The starting design is a 73-residue minibinder with a helix and four strands, modelled against 16S rRNA (adenine(1408)-N(1))-methyltransferase from Actinomycetes.

Target sequence: MRRVTGKQVVDLTAEQFTELRAQYTSVLLDVGTGDGKHPLHLARKHPDQLVIGLDAAPDNFRKTAGKAAAKPAKGGLANLVYLWHAAEALPPELRDIDELHVLMPWGSLLRGVLDTEGAMLRQLAACCRPGADFLVTLNLHAWRPPVPEVGETAEPTPESATEVLAKAYATAGWQLEAAAYLTPEEIAELSTSWTRRLNSSRDQLDVLALRGKIA

Starting binder: MKQEVIDFIDKFLKEEFDLEPDDYNLYYHEEGDELIVVAIPKDPNKGDGGNNMFVFYFEKDKPEAIKVFPMRR

This is the structural model for those sequences.
């Protein structure tokens, strides 16, 4: 697997990954990790968990990956790994994941988690342990003016997710157990590159969280 | 759209994400007493964090955003 350690890309072999994961109680995969700051936050919070940030665009997380690969005295984290792969073509060594995150997806990843044909959902499920937990968070501004990213479907709600998305998810082995809007505090925890607190004059209808298990 | 709104966005994106004004396009939508401005980087790999979109909410007659929303990827 292509592991990013800053400016360097090194091969993480199946044997090396097996040895690494054996040191931890569980494995979390963050698909579409972007700047990689959310996995960094989780790895600091959960030292007994192996946390993996994965993205097709490694330049976006290169700085964070460099911090993670540093020595512990310089703030490095042994339980944090960044991988350069596309969600559509996950390496076969990436398996038996206990927790799967798809947070604030965009473009092909967003379309993949909305697709009723379920091709990406099956690819993601194939890397997971039976009974793995999933969290998908949808930025609802992807459906909203002035420039919606998604024009093909209506903006999802907790009700439409439970009635429509849950059926498509089930065909791909995803059991949707809850759909709910996130609070501002929960949203702030997702975006570790953004810490400015602002007053809001709107309802808390910015992010829809989809939670459940992969069979 | 008022220059003070643009100035806020330009300062914010420079300071927080190392983006210059020429690095993104601005789009806006007015709804009731709110102004919604979306900044879309021309190159999503430029600046810090690889964000595809930033959503800014402004109240009428206030030059400071009440909510800012970076998009991962």

The binder's first two strands lie against the target loop spanning Pro145 to Val147, and its third meets target Trp106 and His141. On the fourth, binder Phe69 nestles among target Met104, Asn139, His141 and Val207, while Arg72 in the binder's tail forms a salt bridge with target Asp30.

All structures and binding effects here are a model's estimates, presumably sensible but never measured. Each round alters the parent sequence, the best design so far, and substitutions carry forward only when predicted binding improves.

What happens when binder Lys67, on the fourth strand, changes to Asn?

Prediction: Computed binding holds steady, so the parent stays. The salt bridge to target Asp206 disappears and Asn only grazes target Trp194 to Arg196. The bridge may be dispensable, or offset by new contacts from binder Arg72.

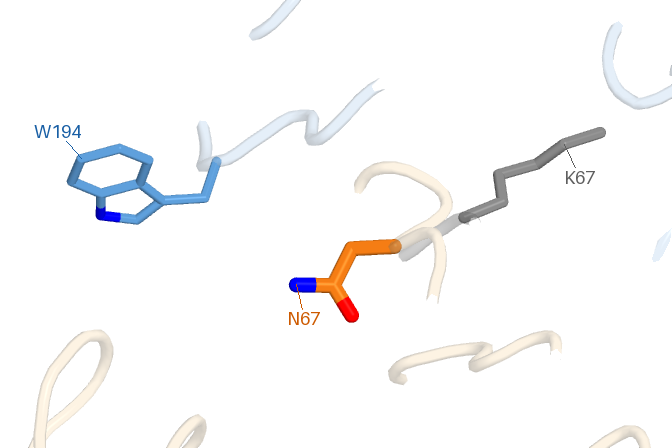
Lys67 to Asn near target Trp194, with the old binder laid onto the new pose, the old side chain gray, the new one orange and target residues blue. In every panel, a dashed line is a polar contact in that particular model; the text counts only contacts that most of the models share.

How does binder Val38 to Lys, on the second strand, fare?

Prediction: The design is predicted to bind far better and becomes the parent sequence. Val simply rested against target Pro146. Lys keeps that contact and hydrogen-bonds to the backbone of target His141, Arg144 and Pro146. Its long, amine-tipped chain probably suits the exposed carbonyl oxygens there.

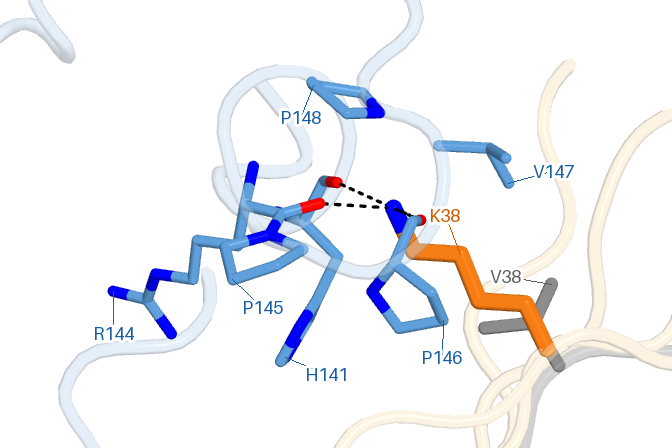
Val38 to Lys beside target His141 and Arg144 through Pro148.

What about Asn52 to Arg, Lys67 to Glu and Phe69 to Asn, across the binder's third and fourth strands?

Prediction: Computed binding goes up, and all three carry forward. Arg52 trades contact with target Trp106 for a salt bridge to Asp35, despite nearby target Lys37. Glu67 hydrogen-bonds to target His141 but faces a like charge in its position's former partner, Asp206. Asn69 loses much of the ring's packing and hydrogen-bonds to target Ser193. The pose also shifts, and no single substitution can take the credit.

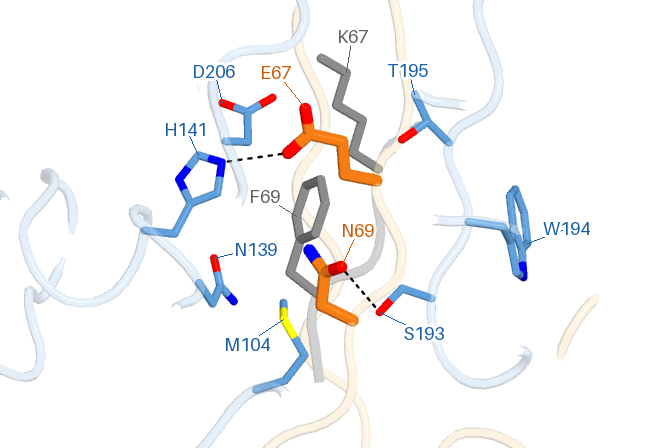
Phe69 to Asn and Lys67 to Glu with target Met104, His141, Ser193 and Asp206.

What does binder Lys38 to Leu do?

Prediction: This version is predicted to bind worse, so Lys stays. Leu still touches target Pro146 but cannot make the side-chain hydrogen bonds. With both Val and Leu trailing Lys, greasy contact alone seems to miss what this loop offers.

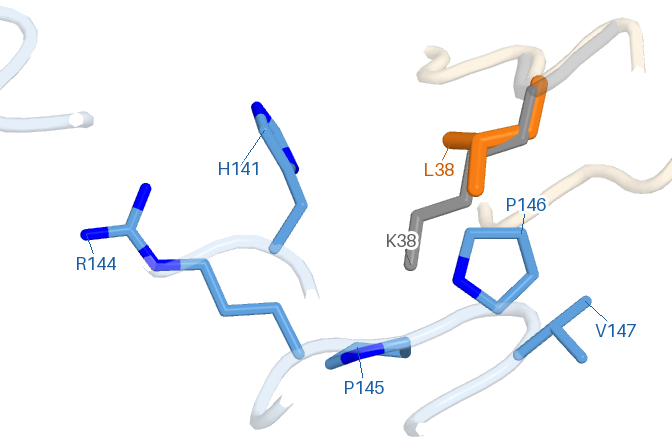
Lys38 to Leu beside target His141, Arg144 and Pro146.

Suppose the binder takes Phe12 to Met in the helix, Pro70 to Ser in the fourth strand and Arg72 to Leu in the tail?

Prediction: Computed binding goes down. Met12 loses the ring's contact with target Trp194, which Ser70 now meets in a shifted pose. Leu72 gives up the salt bridge to target Asp30 and backbone hydrogen bonds to Met104 and Trp106. Any of these changes could contribute.

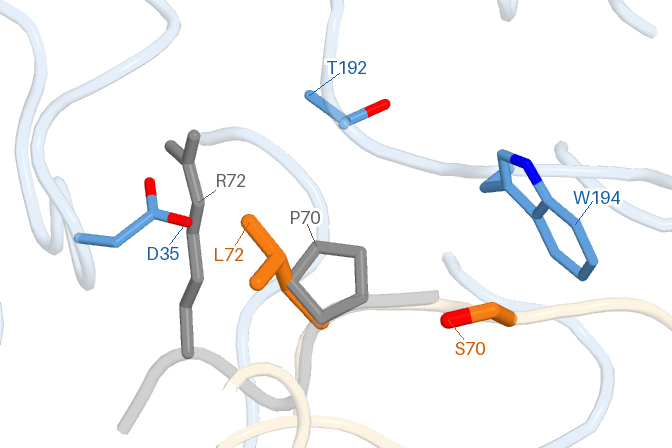
Arg72 to Leu and Pro70 to Ser near target Asp35, Thr192 and Trp194, with the old binder overlaid on the new pose.

Where does Val68 to Ile, on the binder's fourth strand, lead?

Prediction: The binder is expected to bind worse. Val lay against target Trp194 and paired with its backbone. Ile pairs with target Arg196 instead, the pose moves, and binder Met53 loses target Trp106. The extra bulk may disturb how the two strands line up.

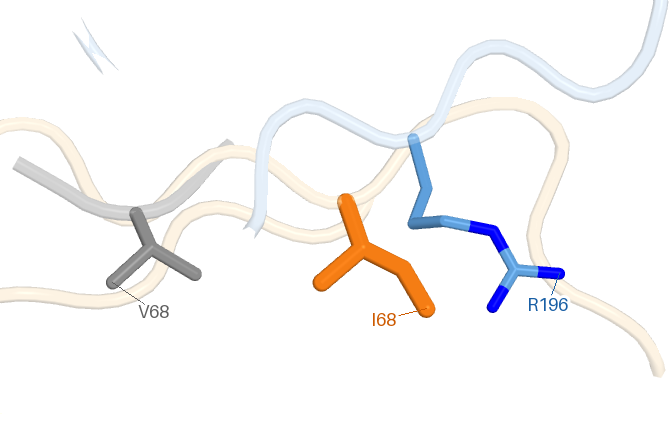
Val68 to Ile near target Arg196, with the old binder overlaid on the new pose.

How about Glu64 to Lys and Asn69 to Phe on that same binder strand?

Prediction: The pair is predicted to bind better and joins the parent sequence. Lys64 keeps the backbone hydrogen bonds to target Leu198 and Asn199. The restored Phe69 reaches beyond target Met104 and Ser193 to Asn139, His141, Asp206 and Val207. Filling that pocket is a plausible explanation, though this round cannot separate the substitutions.

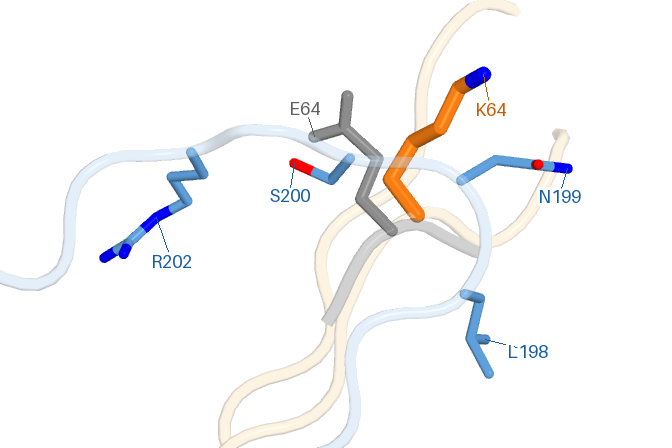
Glu64 to Lys with target Leu198, Asn199, Ser200 and Arg202.

What follows from Met71 to Tyr and Arg73 to Tyr in the binder's tail?

Prediction: Computed binding falls. Tyr71 still leans on target Trp106, but Tyr73 only brushes it. Between them, binder Arg72 loses contact with target Gly32 and its backbone bond to target Met104, suggesting that the flanking rings unsettle it.

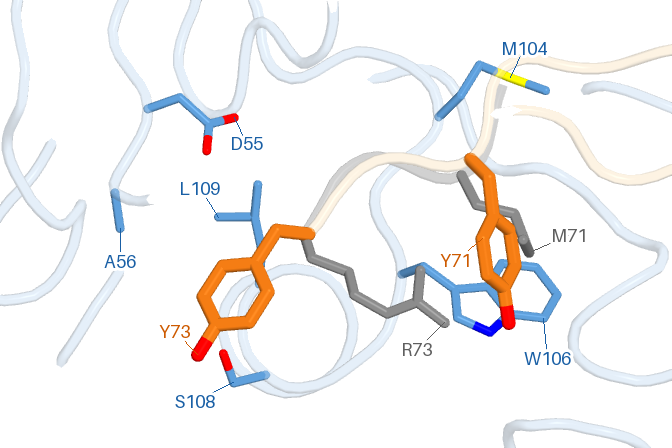
Met71 to Tyr and Arg73 to Tyr around target Asp55, Trp106 and Leu109.

And Val55 to Arg, on the binder's third strand?

Prediction: It is predicted to bind worse. Arg keeps Val's contact with target His141 and adds hydrogen bonds to it and the target Pro145 backbone. However, binder Lys38 loses its bonds to target His141 and Arg144 while gaining one to Val147. The two positive side chains may be competing for one loop.

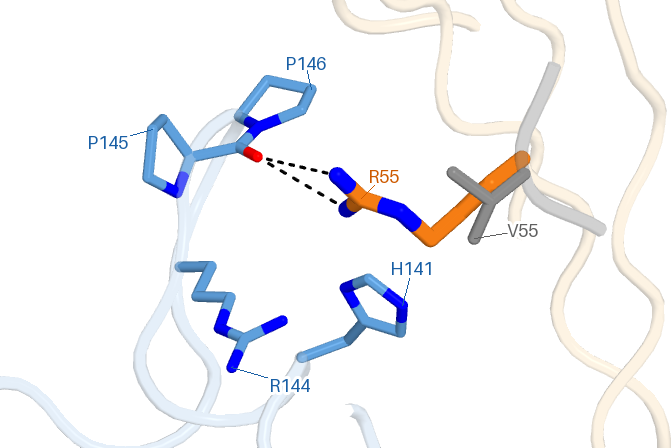
Val55 to Arg beside target His141, Arg144, Pro145 and Pro146.

What comes of Asn45 to Ser in a binder loop, with Ala65 to Leu on the fourth strand?

Prediction: Computed binding is about the same, and neither is kept. Position 45 remains on the fringe near target Asn60. Leu65 gains contact with target Thr195 and Arg197, but binder Glu67 loses its packing against that threonine, perhaps an even trade.

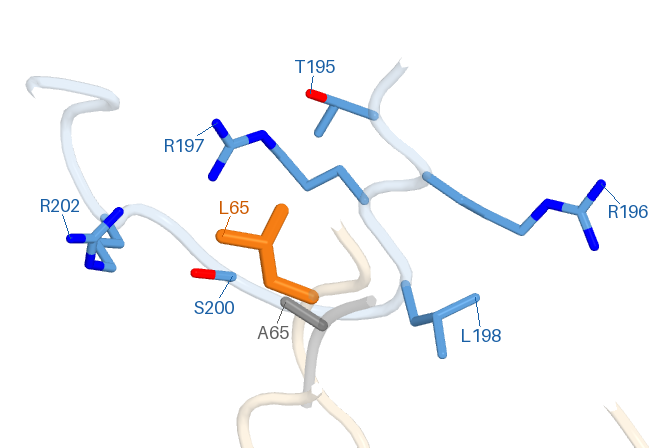
Ala65 to Leu near target Thr195 and Arg197.

How do binder Ile36 to Tyr, Met53 to Gln and Val68 to Trp, each on a different strand, work out?

Prediction: Together they lower computed binding. Tyr36 remains peripheral, and Gln53 loses Met's contact with target His141. Trp68 pairs with target Thr195 in place of Trp194, which also loses binder Phe12 and Phe17. As with Ile, a larger residue at 68 may upset strand pairing, though here it has company.

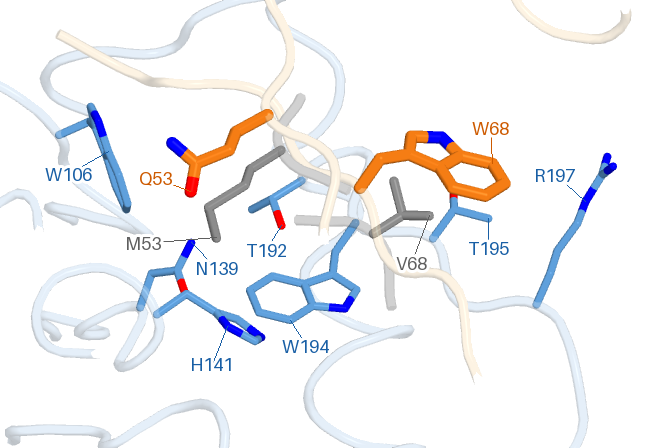
Val68 to Trp and Met53 to Gln with target Trp106, His141, Trp194 and Thr195.

What if binder Tyr57 to Arg, on the third strand, accompanies Arg72 to Leu?

Prediction: The result is predicted to bind far worse. Tyr57 hydrogen-bonded to target His141 and Arg202, whereas Arg57 puts a positive charge beside that arginine. Leu72 retains only contact with target Gly32. Repulsion at one site probably compounds the lost salt bridge at the other.

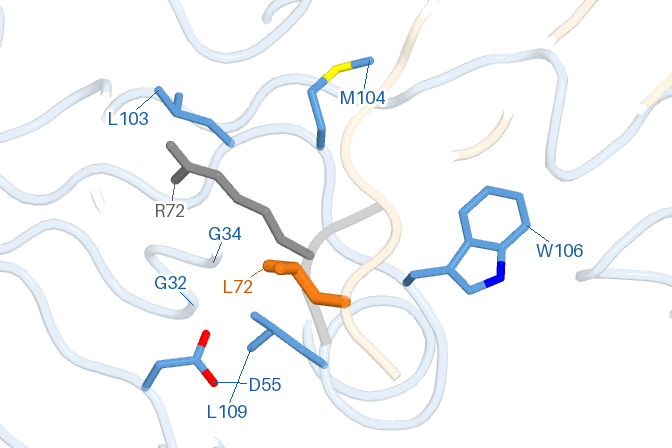
Arg72 to Leu among target Gly32, Leu103, Met104 and Trp106.

What is the effect of Tyr28 to Phe on the binder's first strand, plus Ala65 to Leu and Arg72 to Met?

Prediction: Computed binding drops. Position 28 hardly reaches the target either way, and Leu65 finds no lasting partner in the shifted pose. Met72 touches target Trp106 but has no charge to offer target Asp30, a likely part of the cost.

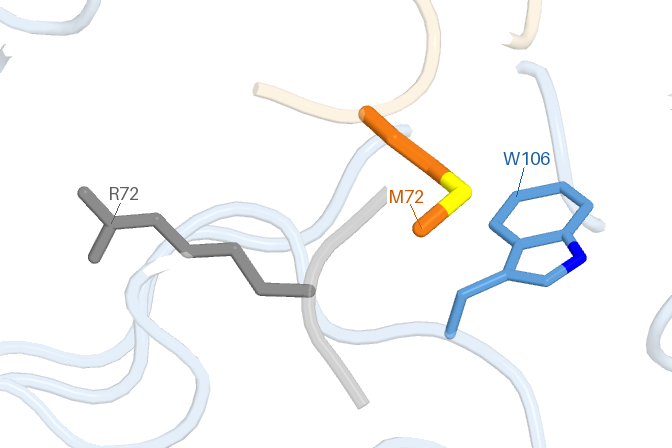
Arg72 to Met beside target Trp106, with the old binder overlaid on the new pose.

How does the binder respond to Lys64 to Glu with Arg72 to Leu?

Prediction: It is expected to bind worse. Glu64 preserves the backbone pairing and adds a salt bridge to target Arg202, while Leu72 merely skims the site Arg occupied. The loss in the tail seems the likelier cause.

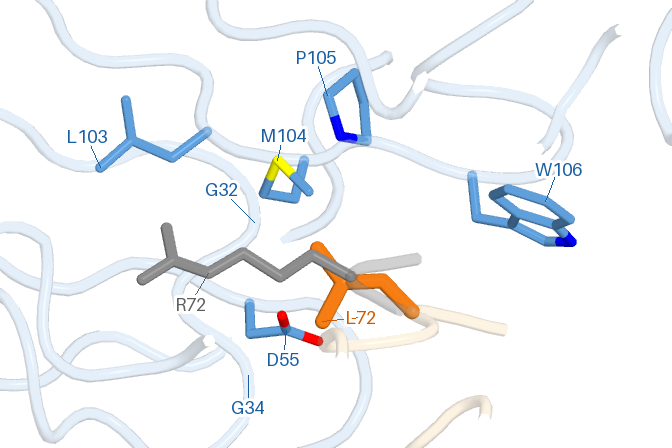
Arg72 to Leu near target Gly32, Gly34, Met104 and Trp106.

What about binder Tyr28 to Met, Arg72 to Ile and Arg73 to His?

Prediction: Computed binding goes down. Met28 stays marginal, and His73 keeps contact with target Trp106. Ile72 preserves the backbone bonds to target Met104 and Trp106 but lacks the bridge to Asp30, suggesting that Arg's charged tip matters in its own right.

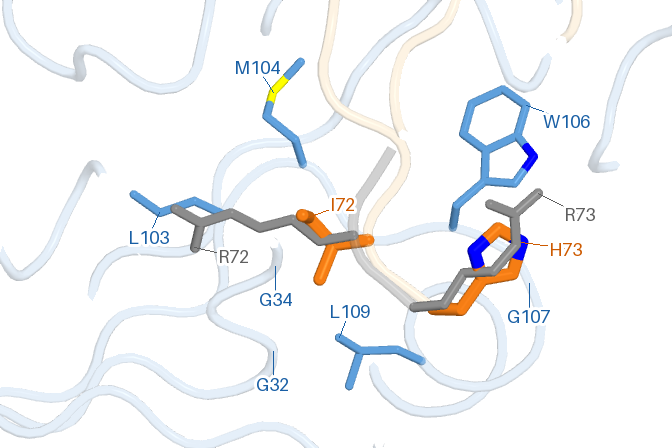
Arg72 to Ile and Arg73 to His with target Gly32, Met104 and Trp106.

Where do His29 to Tyr, on the first strand, and Lys64 to Glu leave the binder?

Prediction: Computed binding is essentially unchanged, so the parent stands. Tyr29 covers target Pro145 and Pro146 as His did. Glu64 again bridges to target Arg202 without a net benefit, so this position may contribute mainly through its backbone.

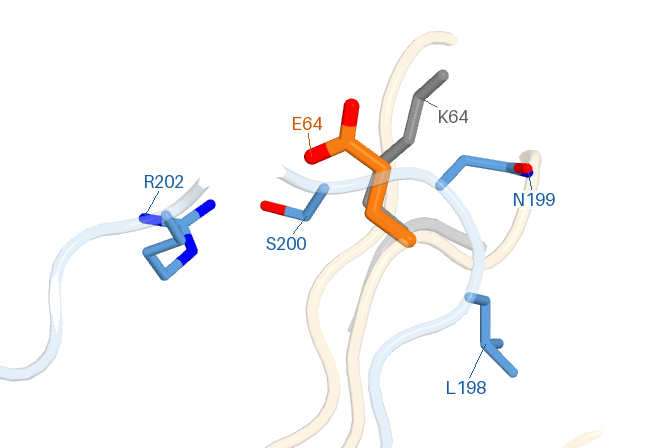
Lys64 to Glu beside target Leu198, Asn199, Ser200 and Arg202.

What does binder His29 to Phe do alone?

Prediction: The design is predicted to bind about as well, and His stays. Phe rests against the same target prolines. His, Tyr and Phe all offer a flat ring, which may be all this spot needs.

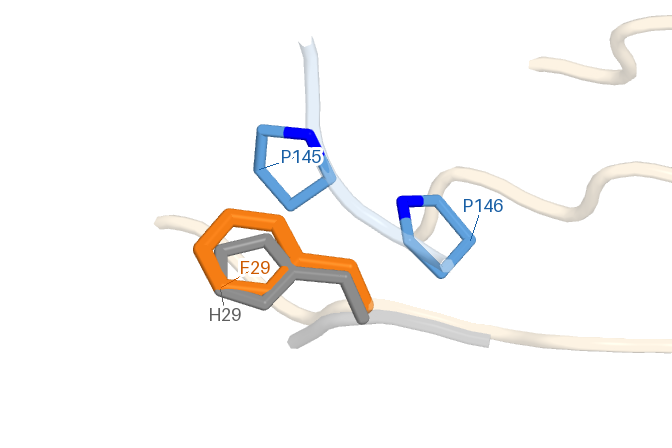
His29 to Phe against target Pro145 and Pro146.

What happens with binder Val55 to Asp and Lys64 to Trp?

Prediction: Computed binding goes down sharply. Asp55 scarcely reaches target His141, and Trp64 meets target Arg202 but loses the backbone bond to Asn199. Binder Lys38 also loses its bonds to target His141, Arg144 and Pro146. Asp might draw that lysine away, though Trp could share the blame.

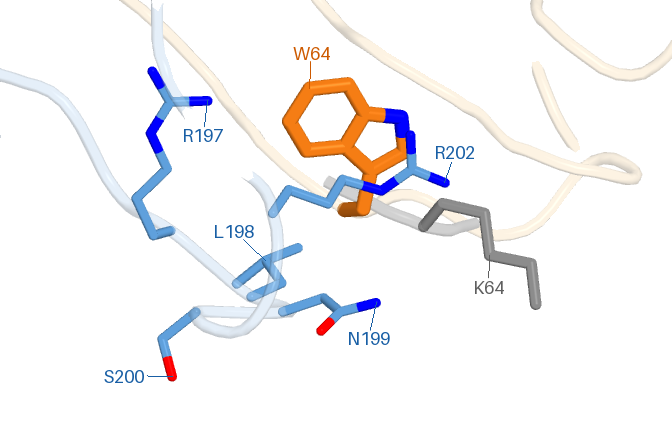
Lys64 to Trp near target Leu198, Asn199 and Arg202.

The best design overall comes from the seventh round and is predicted to bind far better than the start, with a confidently modelled interface. It carries Val38 to Lys, Asn52 to Arg, Glu64 to Lys and Lys67 to Glu, with Phe69 restored.

Final binder: MKQEVIDFIDKFLKEEFDLEPDDYNLYYHEEGDELIVKAIPKDPNKGDGGNRMFVFYFEKDKPKAIEVFPMRR

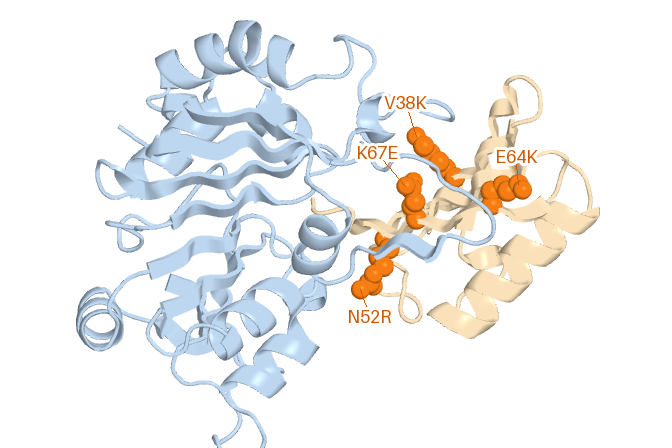
The final complex, with the target pale blue, the binder pale orange and side chains that differ from the start as orange spheres.

So what does this target want? The predictions most clearly favor Lys at binder position 38, donating hydrogen bonds to the target backbone around His141 to Pro146. They also favor Arg72 reaching target Asp30: every design without it falls behind, although it is never replaced alone. Phe69 in the pocket by target Met104, Arg52 by target Asp35 and Glu67 by target His141 are supported only in combinations.

The binder's fourth strand does best paired with the target backbone from Trp194 to Asn199, with a compact Val at 68 and helix residues Phe12 and Phe17 against target Trp194. Binder position 29 accepts several rings, and 64 appears to tolerate either charge. The predictions argue against extra bulk at 68, charge at 55, hydrophobic replacements at 38 or 72, tyrosines on both sides of Arg72, and probably a positive residue at 57 facing target Arg202.